A glutamate stands in a loop just ahead of a short, largely nonpolar strand, offering a binder a charge to pair with, methylene groups to lean on and a backbone to hydrogen-bond. It belongs to a MaoC family dehydratase from Alphaproteobacteria, here the target of a 72-residue helical minibinder. All structures and binding effects were computed from modelled interfaces, and none was measured.

Target sequence: MTARIDKGETAAPKPGRRLPPGMHGFDSLAPGDHVITAELVVTADMVDRFADLSGDRFELHMSDEAARELGFPARVAHGLLVLSLIDGLKNQAPAQLSAIATLNWDMGFRKPVLLGDSLQAEYRLQSKRLASDGKRGIAVFAVTARNQRDEVVQTGQTTLMMRR

Starting binder: DKEYDELAREAYYIFSNEDANSPEVLRELLRRAEALRRKFEGQGDGEKVRILKRLIAIARRYLRRAEERERQ

In silico complex, binder last:
Amino acid sequence: MTARIDKGETAAPKPGRRLPPGMHGFDSLAPGDHVITAELVVTADMVDRFADLSGDRFELHMSDEAARELGFPARVAHGLLVLSLIDGLKNQAPAQLSAIATLNWDMGFRKPVLLGDSLQAEYRLQSKRLASDGKRGIAVFAVTARNQRDEVVQTGQTTLMMRR
Amino acid sequence: DKEYDELAREAYYIFSNEDANSPEVLRELLRRAEALRRKFEGQGDGEKVRILKRLIAIARRYLRRAEERERQ
Repeated sequence: MTARIDKGETAAPKPGRRLPPGMHGFDSLAPGDHVITAELVVTADMVDRFADLSGDRFELHMSDEAARELGFPARVAHGLLVLSLIDGLKNQAPAQLSAIATLNWDMGFRKPVLLGDSLQAEYRLQSKRLASDGKRGIAVFAVTARNQRDEVVQTGQTTLMMRR
Repeated sequence: DKEYDELAREAYYIFSNEDANSPEVLRELLRRAEALRRKFEGQGDGEKVRILKRLIAIARRYLRRAEERERQ
């Protein structure tokens, strides 16, 4: 019967609510609410297709041998591929954010992502405000992507325009 | 390899969707992944083996979660 005492403590940041499966509009969200995505394994097909699409065929991405010569144990995925995969993981999560558009990504690439690594992302609401028309919401989410060793590989923010 | 490509796509869908990741579905995914891992080990394809080992590890964890959900 001490749950009420624990709820009153504010000395450390609260982790907030993990959003349940379903669609979540702007009005239903509070700072700290978060989505945790499924895990995705980075495959050769993803890297090869992104190289073809983007034109970035730098040997670090295309050859284990070249990667090893540069000091990496295996082929390194493109940073922009990893970011696009992190966005895709959000769009496939059981808890969906009712977004109209992405307005901004402000991301740092912290560690290389190797072919064969897994990715999992957390999207955590930091702040929200109504758009000037009062009909749409603007929400800023902290984004953290981690590999299979629980290391942060990319982190930053995304800003979404949301349905109420 | 068509079977490998299909498995990788299916794993992504299954891991992303709790409605699609019952214990039965995850056990079948594991059976297929283990068979492919053995095949590519025999062929010396270290890259595919590495990816399949990661998929297997993830699928085993998801299977434990799915089995726990069914007991609750």

The binder's third helix supplied most of the starting interface. Its Ile58, Arg61 and Tyr62 gathered around that glutamate, target Glu39, while its Ile51, Arg54 and Leu55 lay along target Val41 and Thr43. From the first helix, binder Tyr12 reached target Leu40.

## Methionine at 51

The I51M mutation sharply lowered predicted affinity relative to the starting design, the first incumbent. Binder Ile51 had rested against target Thr43; methionine kept that contact and extended to Ala44. The added reach brought no benefit, suggesting that a long, flexible chain suited this spot poorly.

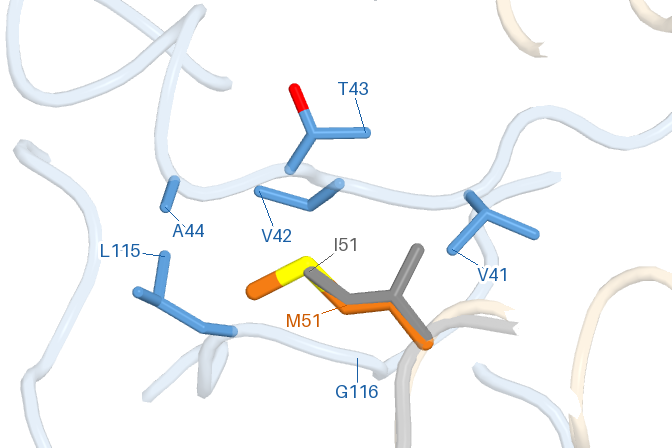
I51M beside target Thr43 and Ala44, with the old side chain gray, the new one orange and target residues blue. Here and below, any dashes link polar atoms that lie close in one sampled model; the description keeps to bonds found in a majority of the models.

## Asparagine at 54

The R54N variant was predicted to be a far worse binder than the incumbent. Asparagine retained the hydrogen bond to the backbone of target Gly116 but gave up arginine's packing against Val41, Ser118 and Gln148. Binder Leu55 also parted from target Val41. Asparagine was probably too short to cover this surface.

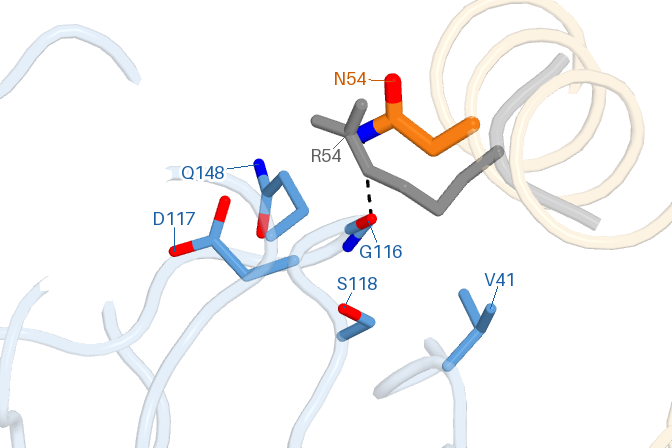
R54N with target Val41, Gly116, Ser118 and Gln148.

## Valine at 15

Engineered into the incumbent's first helix, F15V loosened predicted binding. Phenylalanine and valine each only grazed target Ala38 and Glu39, so the contacts did not explain the loss.

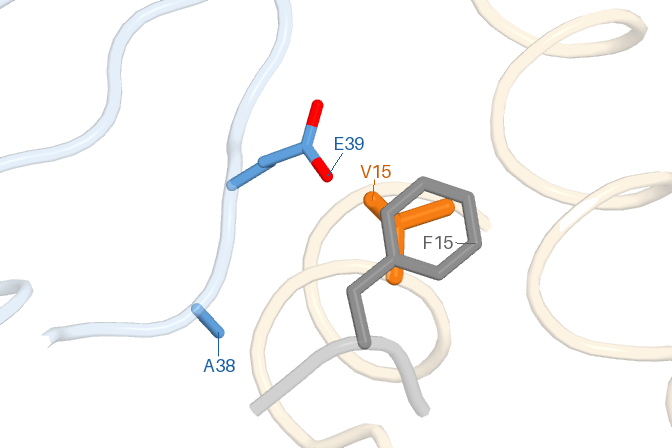
F15V near target Ala38 and Glu39.

## Tryptophan at 62

The Y62W mutation lowered computed affinity. Binder Tyr62 had hydrogen-bonded to the backbone of target Glu39, whereas the bulkier indole, lacking a hydroxyl, hardly met that residue. A new hydrogen bond from binder Tyr12 to target Gln92 apparently did not compensate.

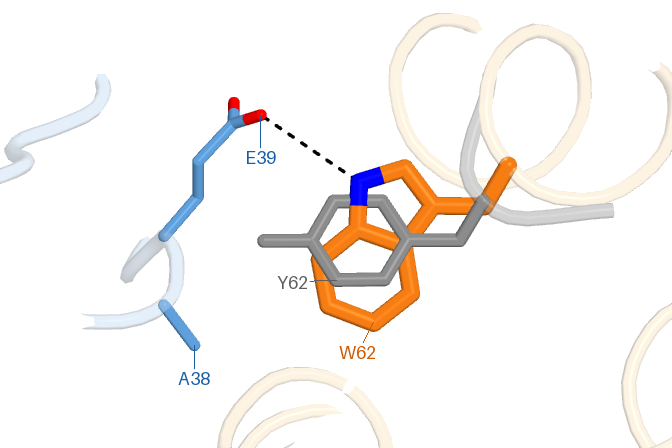
Y62W beside target Ala38 and Glu39.

## Phenylalanine at 58

The I58F variant was modelled as a much poorer binder than the incumbent. Isoleucine had packed against target Glu39, but with phenylalanine the binder could not be placed reliably. The rigid ring may have been too large for the space between helix and target.

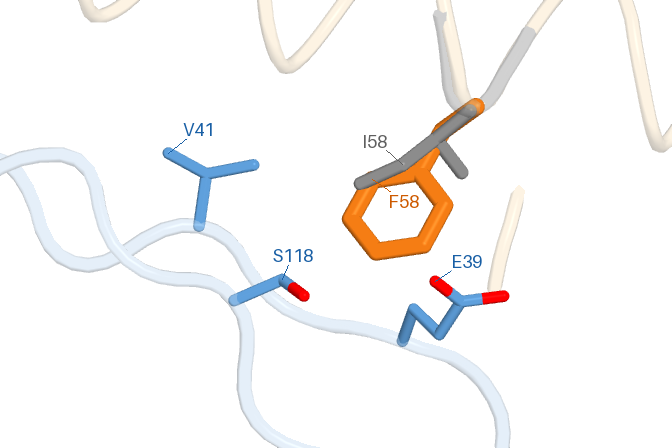
I58F laid onto the incumbent's pose, with target Glu39, Val41 and Ser118.

## Leucine at 58

Introduced into the incumbent, I58L roughly preserved predicted binding and was not retained. Leucine leaned on target Glu39 as its isomer had, so a different aliphatic shape seemed acceptable. Binder Tyr62 gained contacts with target Glu39, and binder Tyr12 with target Leu89, without evident advantage.

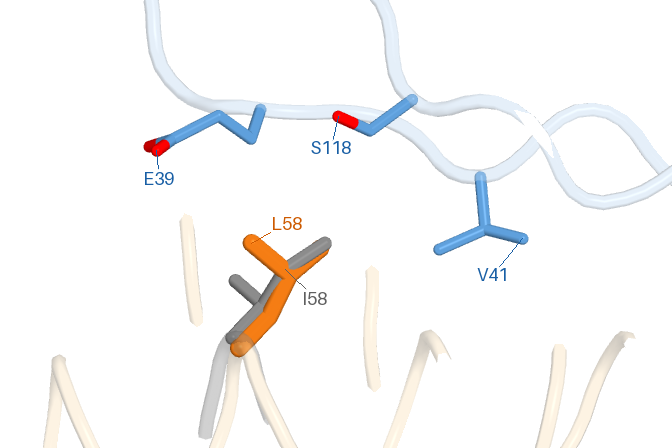
I58L with target Glu39, Val41 and Ser118.

## Methionine at 62

The Y62M mutation greatly reduced predicted affinity and left the binding geometry uncertain. Methionine has neither tyrosine's ring nor a hydroxyl to offer the backbone of target Glu39. Together with the tryptophan result, this suggested that the hydrogen bond helped to seat the helix.

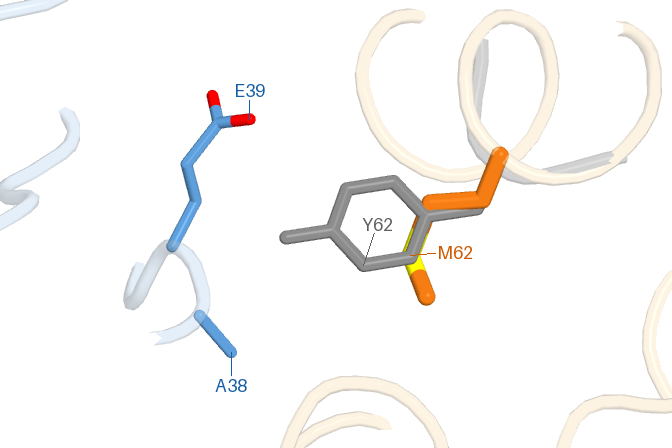
Y62M superimposed on the incumbent's pose, near target Ala38 and Glu39.

## Methionine at 50

The R50M variant was predicted to bind about as well as the incumbent. Binder Arg50, on the third helix, had only brushed target Ala74 and Leu115. Methionine settled against that leucine, while binder Arg54 lost its packing with target Ser118. The exchange appeared neutral, and arginine stayed.

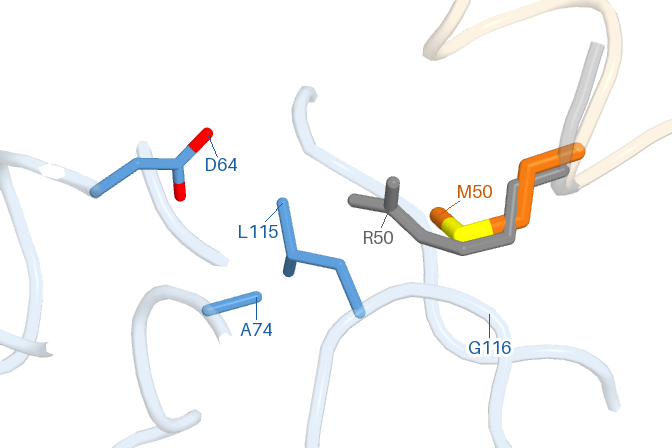
R50M with target Asp64, Ala74 and Leu115.

## Valine at 58

Built into the incumbent, I58V tightened predicted binding and was carried forward. Valine, one carbon smaller, still touched target Glu39. Binder Arg54 now also packed against target Gly116, binder Tyr62 against target Glu39, and binder Tyr12 against target Leu89. The smaller residue may have let the helix sit more snugly, although the tyrosine contacts had also appeared in variants that gained nothing.

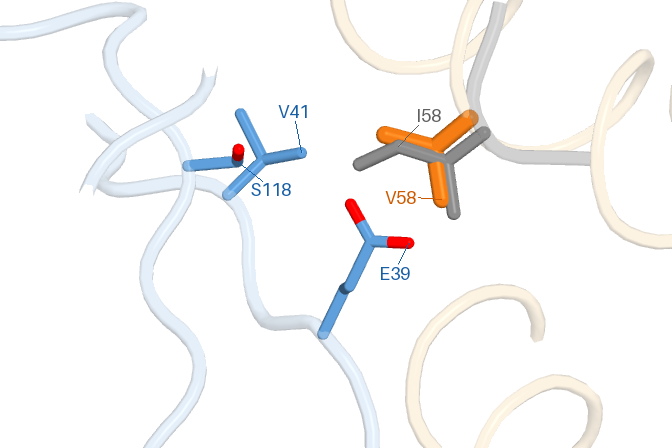
I58V beside target Glu39, Val41 and Ser118.

## Glutamine at 54

The R54Q mutation left the new incumbent's computed affinity essentially unchanged and was not adopted. Glutamine lost the hydrogen bond to the backbone of target Gly116 but maintained packing with Val41, Gly116, Ser118 and Gln148. Asparagine, in the earlier background, had kept the bond and lost the packing, so packing seemed the more valuable contribution.

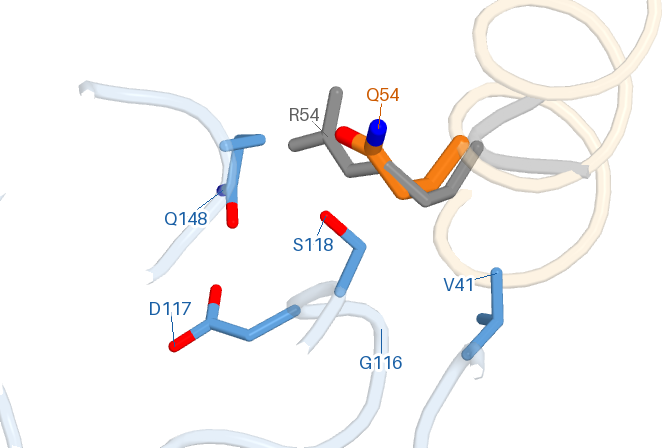
R54Q among target Val41, Gly116, Ser118 and Gln148.

## Valine at 51

The I51V variant was predicted to be a better binder than the incumbent and replaced it, adding Val51 to Val58. Valine met target Thr43 just as isoleucine had, and no new contact accounted for the gain. Set beside methionine's result, it implied a preference for a compact side chain.

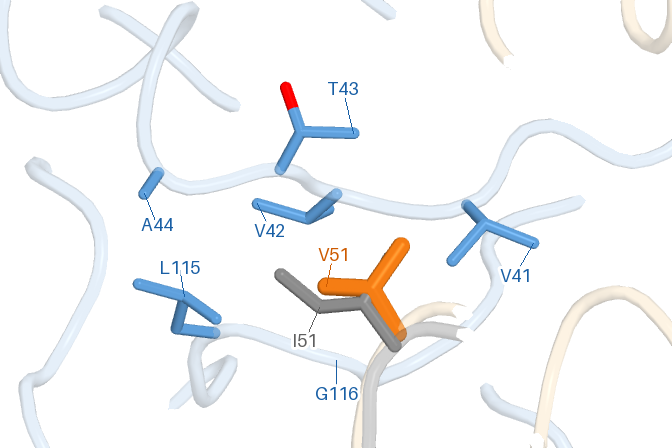
I51V with target Val41, Thr43 and Ala44.

## Phenylalanine at 12

Placed in the incumbent, Y12F left modelled binding about the same, and tyrosine was kept. Both rings lay against target Leu40, Leu89 and Gln92, suggesting that the hydroxyl contributed little in this background.

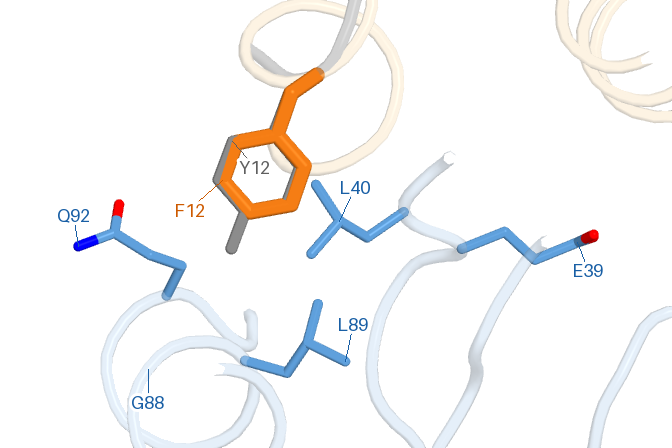
Y12F beside target Leu40, Leu89 and Gln92.

## Glutamate at 54

The R54E mutation made little difference to predicted affinity despite reversing the charge. Glutamate relinquished target Gly116, continued to pack with Val41, Ser118 and Gln148, and formed a hydrogen bond to Ser118. Sufficient length therefore appeared to matter more than charge. The binder retained Arg54.

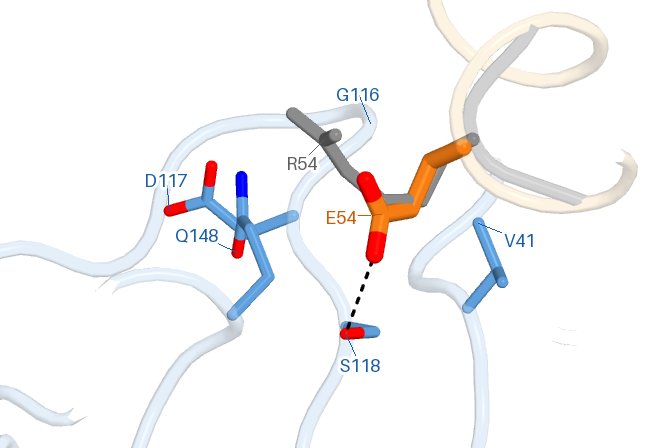
R54E with target Val41, Ser118 and Gln148.

## Glutamate at 58

The V58E variant was computed to bind far more weakly than the incumbent, and no dependable arrangement of the complex emerged. Where valine had rested on target Glu39, a carboxylate would probably face both charge repulsion and the cost of shedding water.

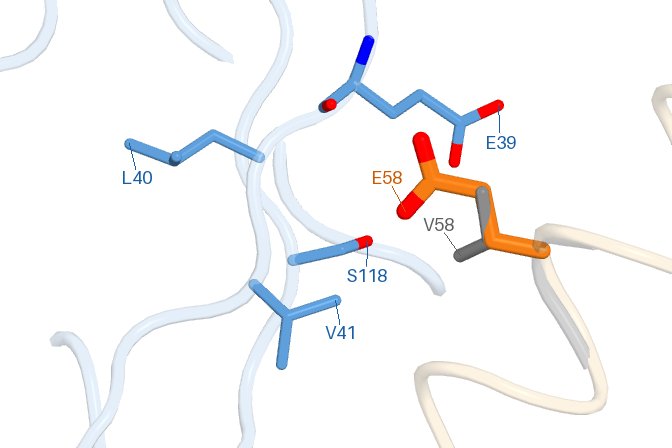
V58E overlaid on the incumbent's pose, with target Glu39, Leu40 and Val41.

## Leucine at 16

Engineered into the first helix, S16L strengthened predicted binding and joined the two valines in the incumbent. Serine had only skimmed target Ala38, Gln92 and Pro94; leucine packed against Gln92. Binder Tyr12 traded its packing with target Leu89 and Gln92 for a hydrogen bond to the latter, and binder Leu55 made contact with target Val41. The larger nonpolar chain plausibly filled space that serine had left open.

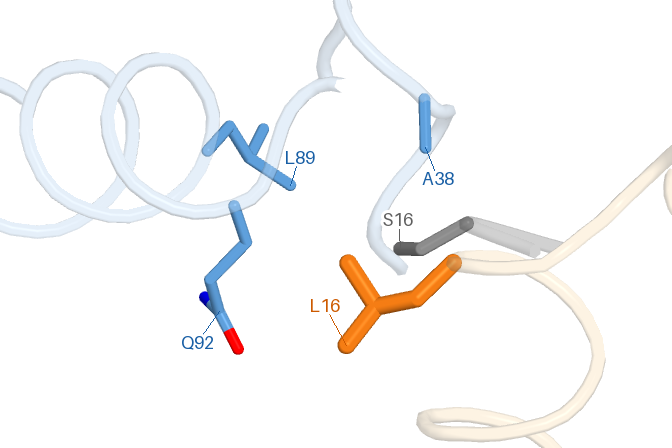
S16L near target Ala38, Leu89 and Gln92.

## Asparagine at 12

The Y12N mutation kept expected affinity about level and was not carried forward. Asparagine still touched target Leu40 and hydrogen-bonded to the backbone of Val41, replacing tyrosine's bond to Gln92. Binder Val51 lost contact with target Thr43. An aromatic ring seemed dispensable here, perhaps because another polar partner was available.

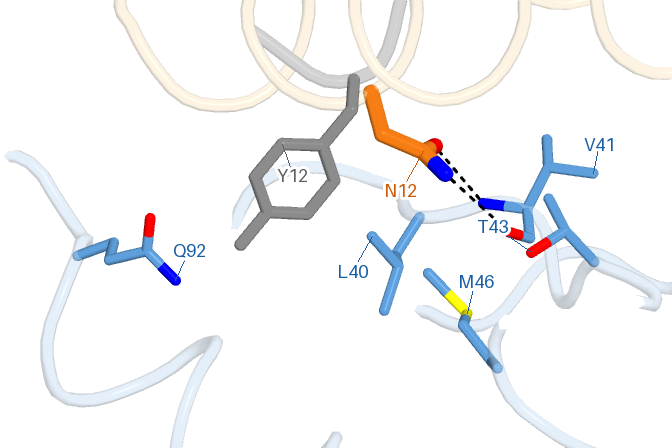
Y12N with target Leu40, Val41 and Gln92.

## Histidine at 16

The L16H variant was predicted to be a worse binder than the incumbent. Histidine reached target Ala38 and Leu89 as well as leucine's partner, Gln92, but binder Tyr12 exchanged its hydrogen bond to that glutamine for packing. That change, or partial burial of the polar imidazole, may have outweighed the broader contact.

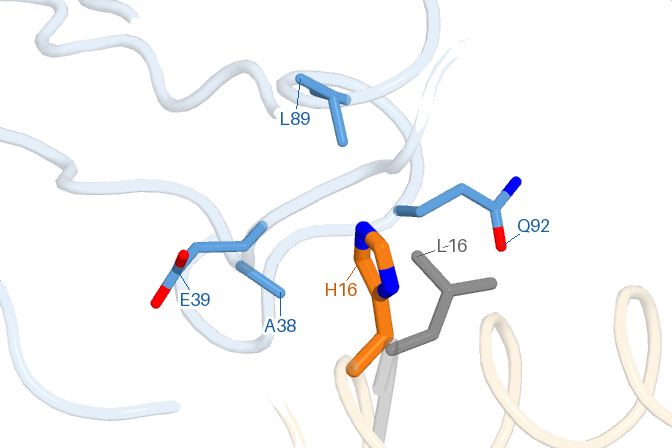
L16H beside target Ala38, Leu89 and Gln92.

## The resulting interface

The best design carried S16L+I51V+I58V and was predicted to bind far better than the starting binder, through a confidently modelled interface.

Final binder: DKEYDELAREAYYIFLNEDANSPEVLRELLRRAEALRRKFEGQGDGEKVRVLKRLIAVARRYLRRAEERERQ

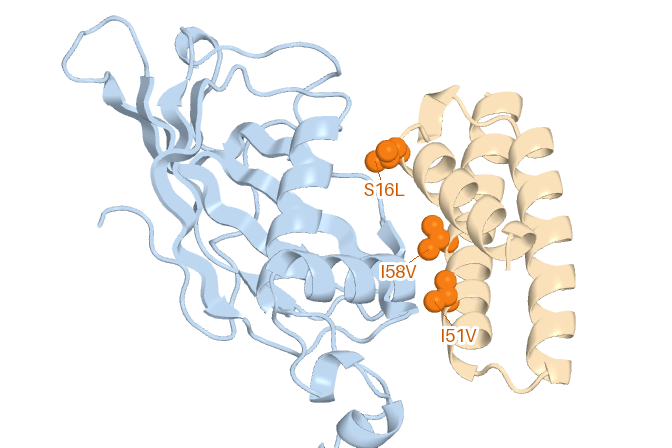
The final complex, with the target pale blue, the binder pale orange and the side chains of S16L+I51V+I58V as orange spheres.

The predictions favored a helix with compact nonpolar residues facing target Thr43 and Glu39, and valine served best at both binder positions, 51 and 58. Between them, position 54 called for a chain long enough to cover target Val41, Ser118 and Gln148, whether arginine, glutamine or glutamate. Tyrosine was preferred at 62, bonded to the backbone of target Glu39. On the first helix, leucine was favored at 16 and phenylalanine at 15, while 12 was tolerant. The final model also held salt bridges from binder Glu47, Arg50 and Arg61 to target Arg75, Asp64 and Glu39, respectively, though no variant isolated their worth.

The choices most strongly disfavored in the predictions were methionine at 51 or 62, a short chain at 54, and an aromatic ring or negative charge at 58. Valine at 15, histidine at 16 and tryptophan at 62 carried smaller but clear predicted costs.